# Designing a minibinder for protein ninG

Our target is protein ninG, with this sequence: MIEAKAIQKYKTKTRGKLVEQAQKLVNSYVRQRDAINERGDFICISCGKYKPNHQCNAGHYFSRGGYPSVRFDLDNIHSQCIQCNLHQHGNLIPYRENLIKKIGEKRFEQLEQLSKMSIKHDRIMLIELIERMKQQLKKIEK

The binder starts as: MTTEELVERALELQRKYDKTRDKKYKEELFEVLQELVKRGKMDKQEVAFSLFAFDYGSMIWRGLLESVANR

Predicted starting complex, target first:
């Protein structure tokens, strides 16, 4: 059971604010996971180029707005440069190719099946995610 | 495998995934959950919730799995 103190901590936040906070934490975890050095430099999932940290976005393959079931799925979110994410609308063709190489064909097919399912993120689900991500981010810093 | 054994495997996969982040455990979890759906022990919304919970290690998910074991 999630602790009552954790639930109380978030009592004044709307569900929409919890979604926003959850996404910020998940995005931060992804950028740290995909960093190749302490500066946070990364290899863009789409174009495959080495990029400095300040160009790093956490890019979704299945868009967060269109695919709520995989909005927080750690296999659906990877470090992606600003050019690919913003100016090339996600640059999804090479994203797909590199994603399959990164997670494997079987996992990609499962992710695709999951993307077609429905989910509703209630407050408790979001609070549990937020608490866990804060914990996981602290472990990475050490 | 019994339904109870499938549920216990799902819990073990979560522990291994939490320690390693090796995607093979998430891949296997999906197959376990699909088998539970095939047996009529889970529905697709519960699968989606399970995959959401798996990345983050949820106590709510453990409660769901215990319920499934008793169906």

Every structure and change in binding described here is computed, and none has been measured in the lab.

## K23L and V47Y

We begin with binder K23, which forms a salt bridge with target D75 and touches I103, and binder V47, which rests on target M117. Changing them to leucine and tyrosine is predicted to impair binding severely, so the starting design remains the current lead. No reliable binding mode emerges, leaving no contacts to explain why.

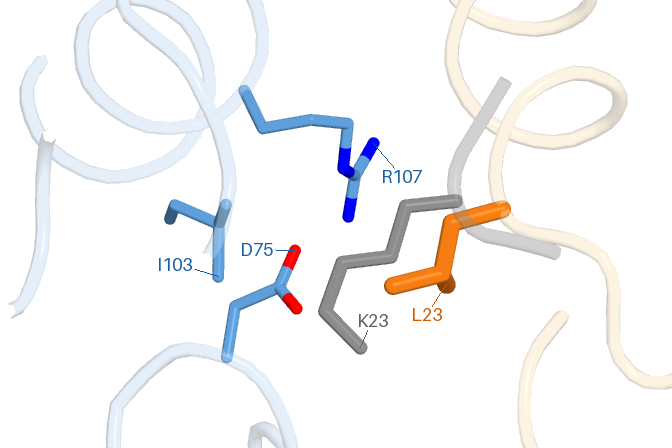
K23L near target D75, I103 and R107, with the old side chain gray, the new one orange and target residues blue. These views use one predicted model apiece and draw its polar contacts as dashes; the text counts only contacts that most of the models share.

## Q34M and I60L

Binder Q34 only grazes target M117, while binder I60 lies against target I124 and E128. This variant is a better predicted binder and becomes the current lead. Binder M34 and F30 now press against target M117, binder A48 leaves it, and L60 keeps target I124. Surrounding a methionine with nonpolar side chains plausibly helps, though neither substitution is tested alone.

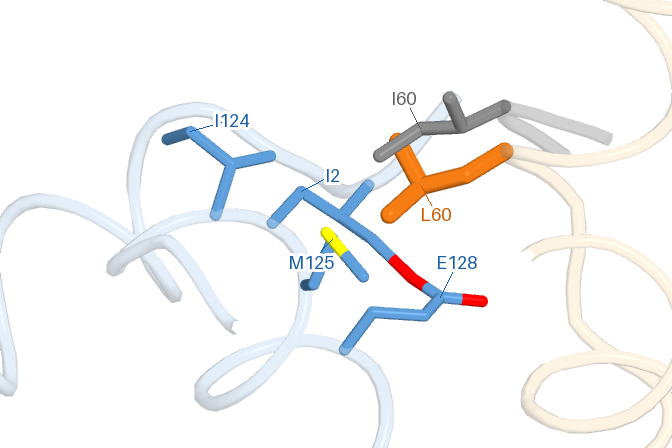
I60L beside target I124, M125 and E128.

## K26D and D55Y

Binder K26 pairs with target D73 and D75. Binder D55 sits near the like-charged target D73 and hydrogen bonds to the L74 backbone. Replacing both is computed to be strongly unfavorable. D26 pairs with target R107 instead, and Y55 makes a backbone hydrogen bond with target R132, probably poor compensation for releasing the acidic loop.

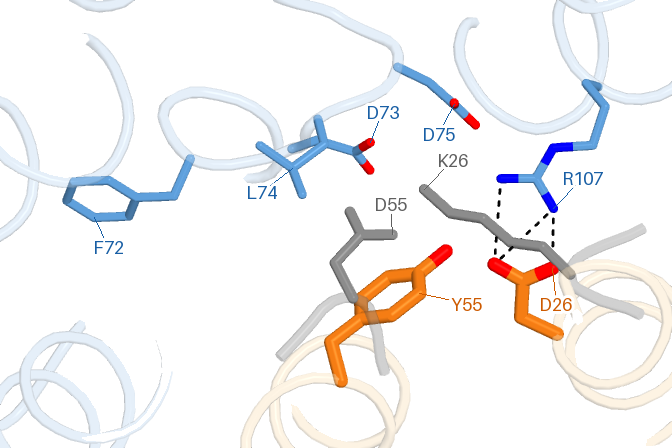
K26D and D55Y with target D73, L74, D75 and R107.

## E27V and Y56L

Binder E27 contacts target K106, R107 and Q110. Binder Y56 nestles among target residues including V26, F72, L129 and M133. The variant underperforms in silico. V27 keeps its neighbors, but the binder shifts, L56 moves toward target Y29 and Q136, and binder K26 loses its bridge to target D73. That rearrangement may be the cost, and either substitution could cause it.

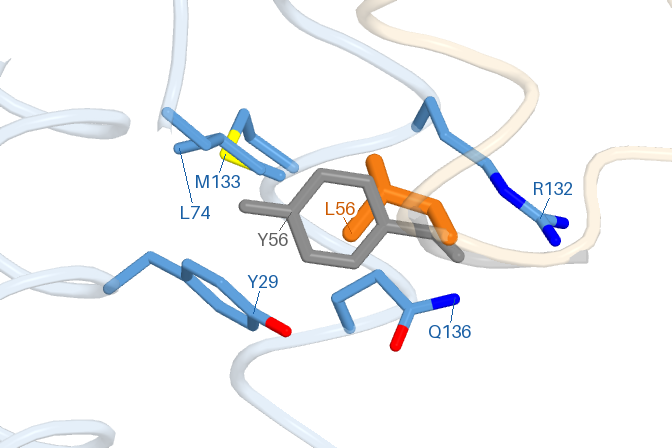
Y56L near target Y29, L74, M133 and Q136, with the old binder superimposed on the new pose.

## V47S and L51Q

Here two nonpolar binder residues turn polar: V47, against target M117, and L51, against target L114. We get a much poorer predicted binder. Q51 still reaches its partner, but S47 hardly meets target M117, and binder F30 and K44 lose it too. The likely problem is a weakened hydrophobic cluster.

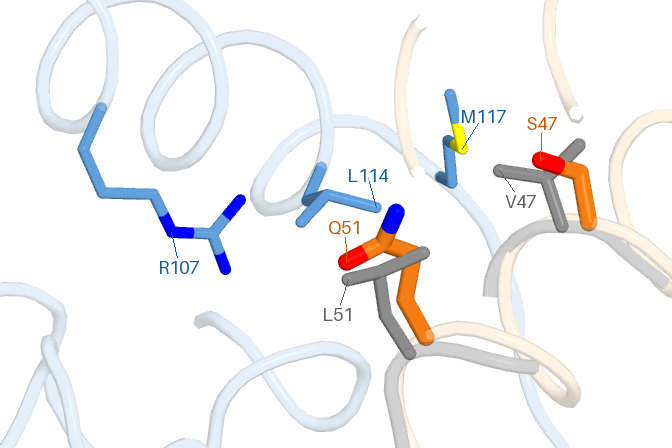
V47S and L51Q facing target L114 and M117.

## K44F and F49I

On the same binder helix, K44 touches target M117 and F49 touches target M125. These substitutions are predicted to be very harmful. Both new residues keep those partners, yet binder V47 loses target M117, and binder F52 loses target I119 and L129. The helix seems to fit less snugly, though we cannot separate the two effects.

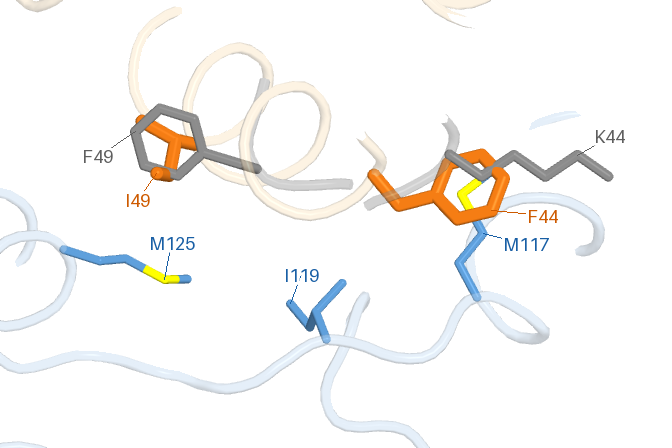
K44F and F49I with target M117, I119 and M125.

## K23M and D55Q

We return to binder K23, bridged to target D75, and binder D55, whose negative charge lies close to target D73. The pair is predicted to improve binding, and both substitutions join the current lead. M23 lies against target L74, D75 and R107. Q55 keeps the bond to the target L74 backbone and adds a hydrogen bond to D73. Turning repulsion into a hydrogen bond is an appealing explanation, but the methionine may contribute too.

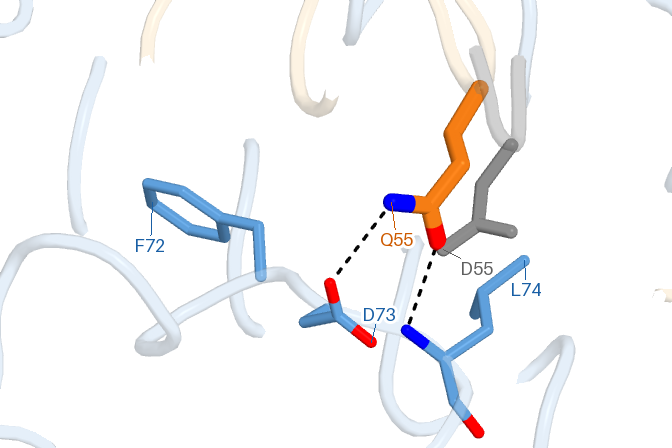
D55Q beside target F72, D73 and L74.

## M59Y and L60I

In the current lead, M59 touches target M1, and L60 meets target I124, M125 and E128. Predicted binding barely moves, so neither substitution is kept. Y59 retains target M1, and I60 retains target M125 and E128. Since isoleucine can return, the earlier gain may owe more to Q34M.

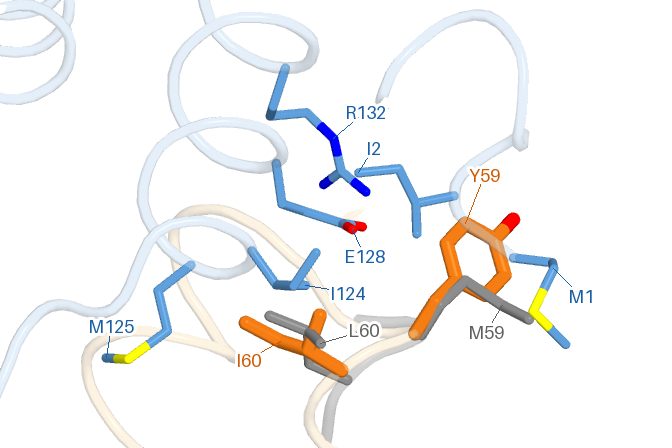
M59Y and L60I near target M1, I124, M125 and E128.

## R21K and M59N

Binder R21 touches target Q136 near the positive R132, and binder M59 rests on target M1. The variant is computed to be neutral. K21 hardly reaches target Q136, while N59 stays against target M1 and hydrogen bonds to its backbone. Neither original side chain appears essential.

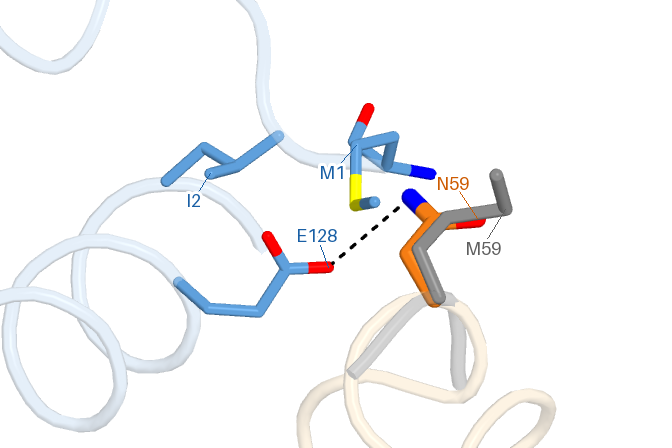
M59N with target M1, I2 and E128.

## E27S and Y56Q

Binder E27 lies along target K106 and R107, and binder Y56 fills the hydrophobic patch around target F72. Smaller polar replacements are predicted to be harmless, without a gain. S27 adds a hydrogen bond to target Q110, Q56 contacts target L129 and R132, and binder Q55 switches a hydrogen bond from target D73 to the F72 backbone. These bonds may offset the lost ring.

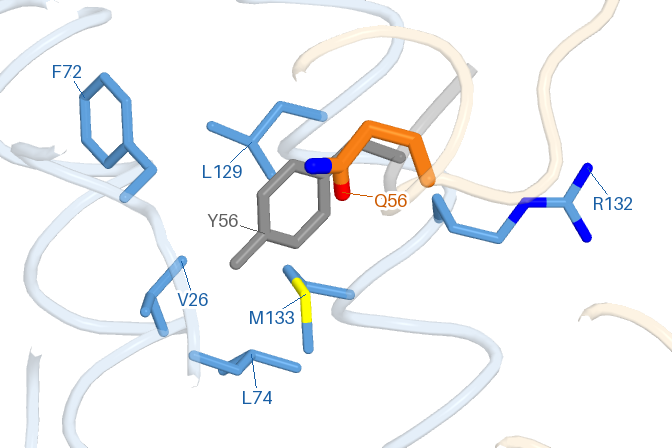
Y56Q among target F72, L129, R132 and M133.

## Q45E and Y56Q

The same tyrosine substitution now comes with a change at binder Q45, which touches target S118. In silico, this variant roughly matches the current lead. E45 only skims the target, Q56 meets target L129, and binder Q55 again takes over the bond to the target F72 backbone. That repeated handover may explain why glutamine is tolerated.

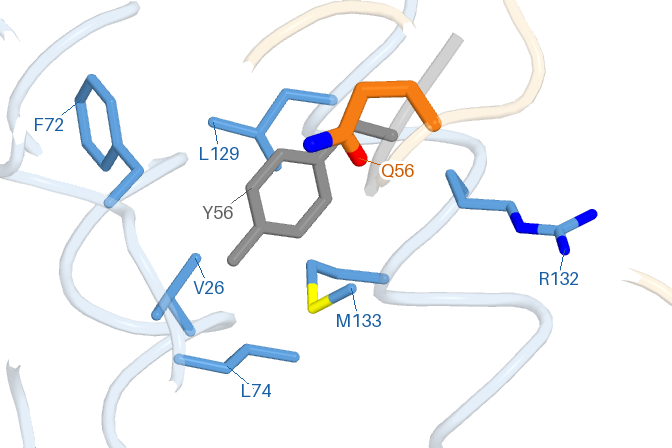
Y56Q with target V26, F72, L74 and L129.

## R21G and Y56F

Now we remove the side chain of binder R21, beside target Q136, and the hydroxyl of binder Y56, a residue that hydrogen bonds to the target F72 backbone. Computed binding is essentially unchanged. G21 has no lasting contact, and F56 keeps the hydrophobic neighbors without the hydrogen bond, which therefore looks dispensable.

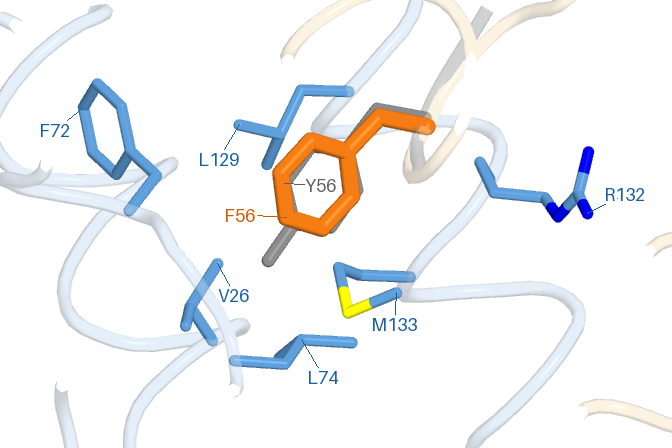
Y56F among target V26, F72, L74, L129 and M133.

## D18V and K44G

Binder D18 forms a salt bridge with target R132, and binder K44 leans on target M117. Replacing them is predicted to be harmless. V18 makes no steady contact, and G44 only brushes target M117 and S118, suggesting that both original interactions are peripheral.

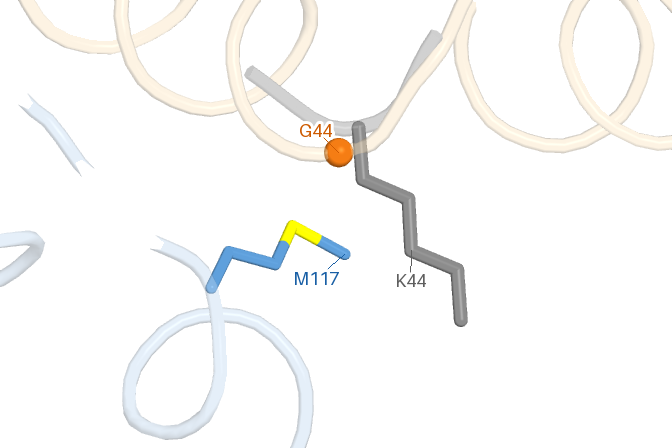
K44G beside target M117.

## F52I and G57Y

Binder F52 contacts target F72, I119, H121, M125 and L129, whereas binder G57 scarcely reaches target E128. The predicted effect is negligible. I52 touches target F72, D73 and M125, while Y57 gains target Q136 and a backbone hydrogen bond with R132. A gain at one position could be masking a loss at the other.

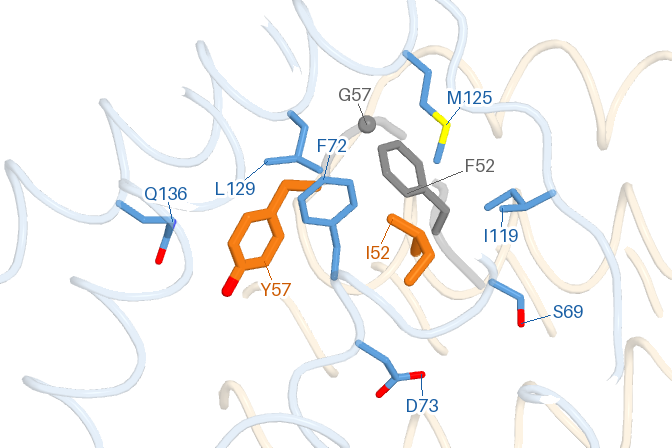
F52I and G57Y with target F72, D73, M125 and Q136.

## E27Q and K44R

These conservative substitutions affect binder E27, next to target K106 and R107, and binder K44, on target M117. The variant performs like the current lead in silico. Both new residues keep the old contacts, so position 27 apparently does not need a negative charge.

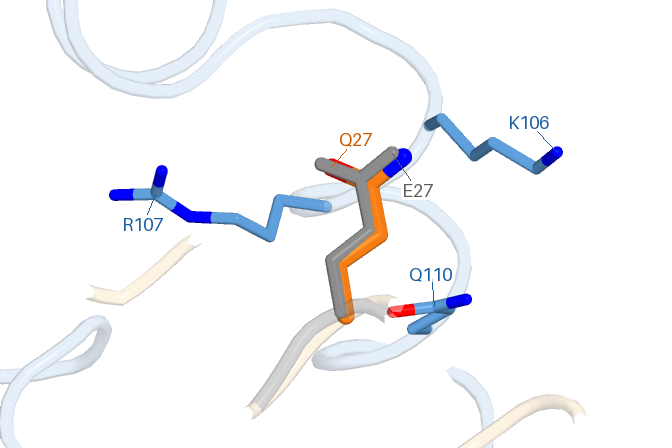
E27Q alongside target K106, R107 and Q110.

## G57Y and M59H

Binder G57 sits just within reach of target E128, and binder M59 lies on target M1. Introducing two rings is computed to be neutral. Y57 meets target R132, and H59 hydrogen bonds to target E128, but binder M34 loses target M117. The gains and the loss may cancel.

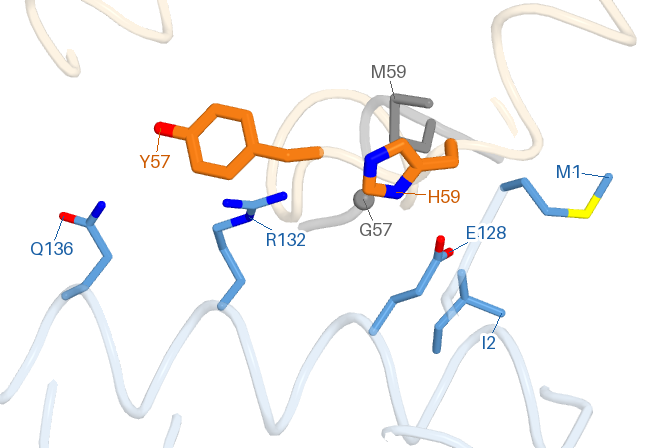
G57Y and M59H near target M1, E128 and R132.

## E27Y and E31W

Both binder glutamates contact target K106 and hydrogen bond with Q110, E27 through a backbone interaction. Making them aromatic is predicted to impair binding. Y27 keeps the old contacts, while W31 has no stable partner. Losing the interactions of E31 is a plausible cause, although Y27 may share the responsibility.

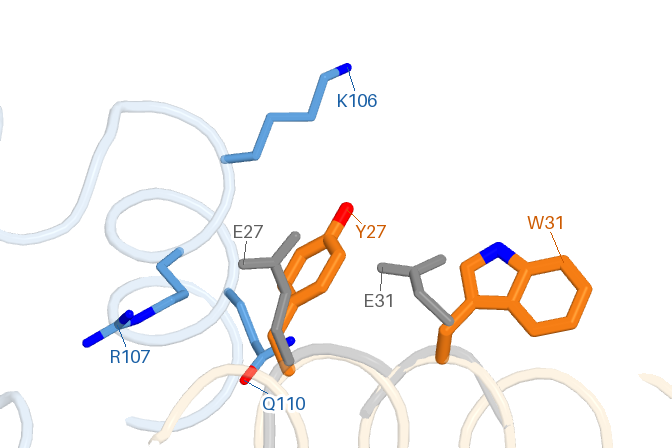
E27Y and E31W with target K106, R107 and Q110.

## K23M, Q34M, D55Q and I60L together

The best design carries these four substitutions. It is a far better predicted binder than the start, with a confidently modelled interface.

Its sequence is: MTTEELVERALELQRKYDKTRDMKYKEELFEVLMELVKRGKMDKQEVAFSLFAFQYGSMLWRGLLESVANR

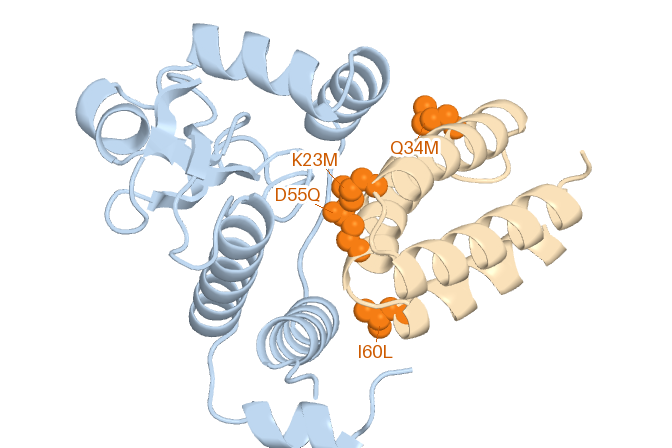
The final complex, with the target pale blue, the binder pale orange and the substituted side chains as orange spheres.

So what does ninG want from a binder? The predictions favor nonpolar cover for target L114 and M117, supplied by binder F30, M34, V47 and L51, with binder F49 and F52 against target M125. At the acidic loop around target D73 and D75, they favor lysine at binder position 26, a neutral hydrogen bonding glutamine at 55 and methionine at 23. Binder E31 also seems worth keeping for target K106 and Q110.

Binder positions 18, 21, 57 and 59 look permissive, and 56 accepts tyrosine, phenylalanine or glutamine in the final design. The predictions argue against polar residues at 47 and 51, charge reversal at 26, and aromatics at 27 and 31. They also urge caution with K23L, V47Y, D55Y, E27V, Y56L, K44F and F49I. Because every variant changes two residues, each warning is firmer for the pair than for either member.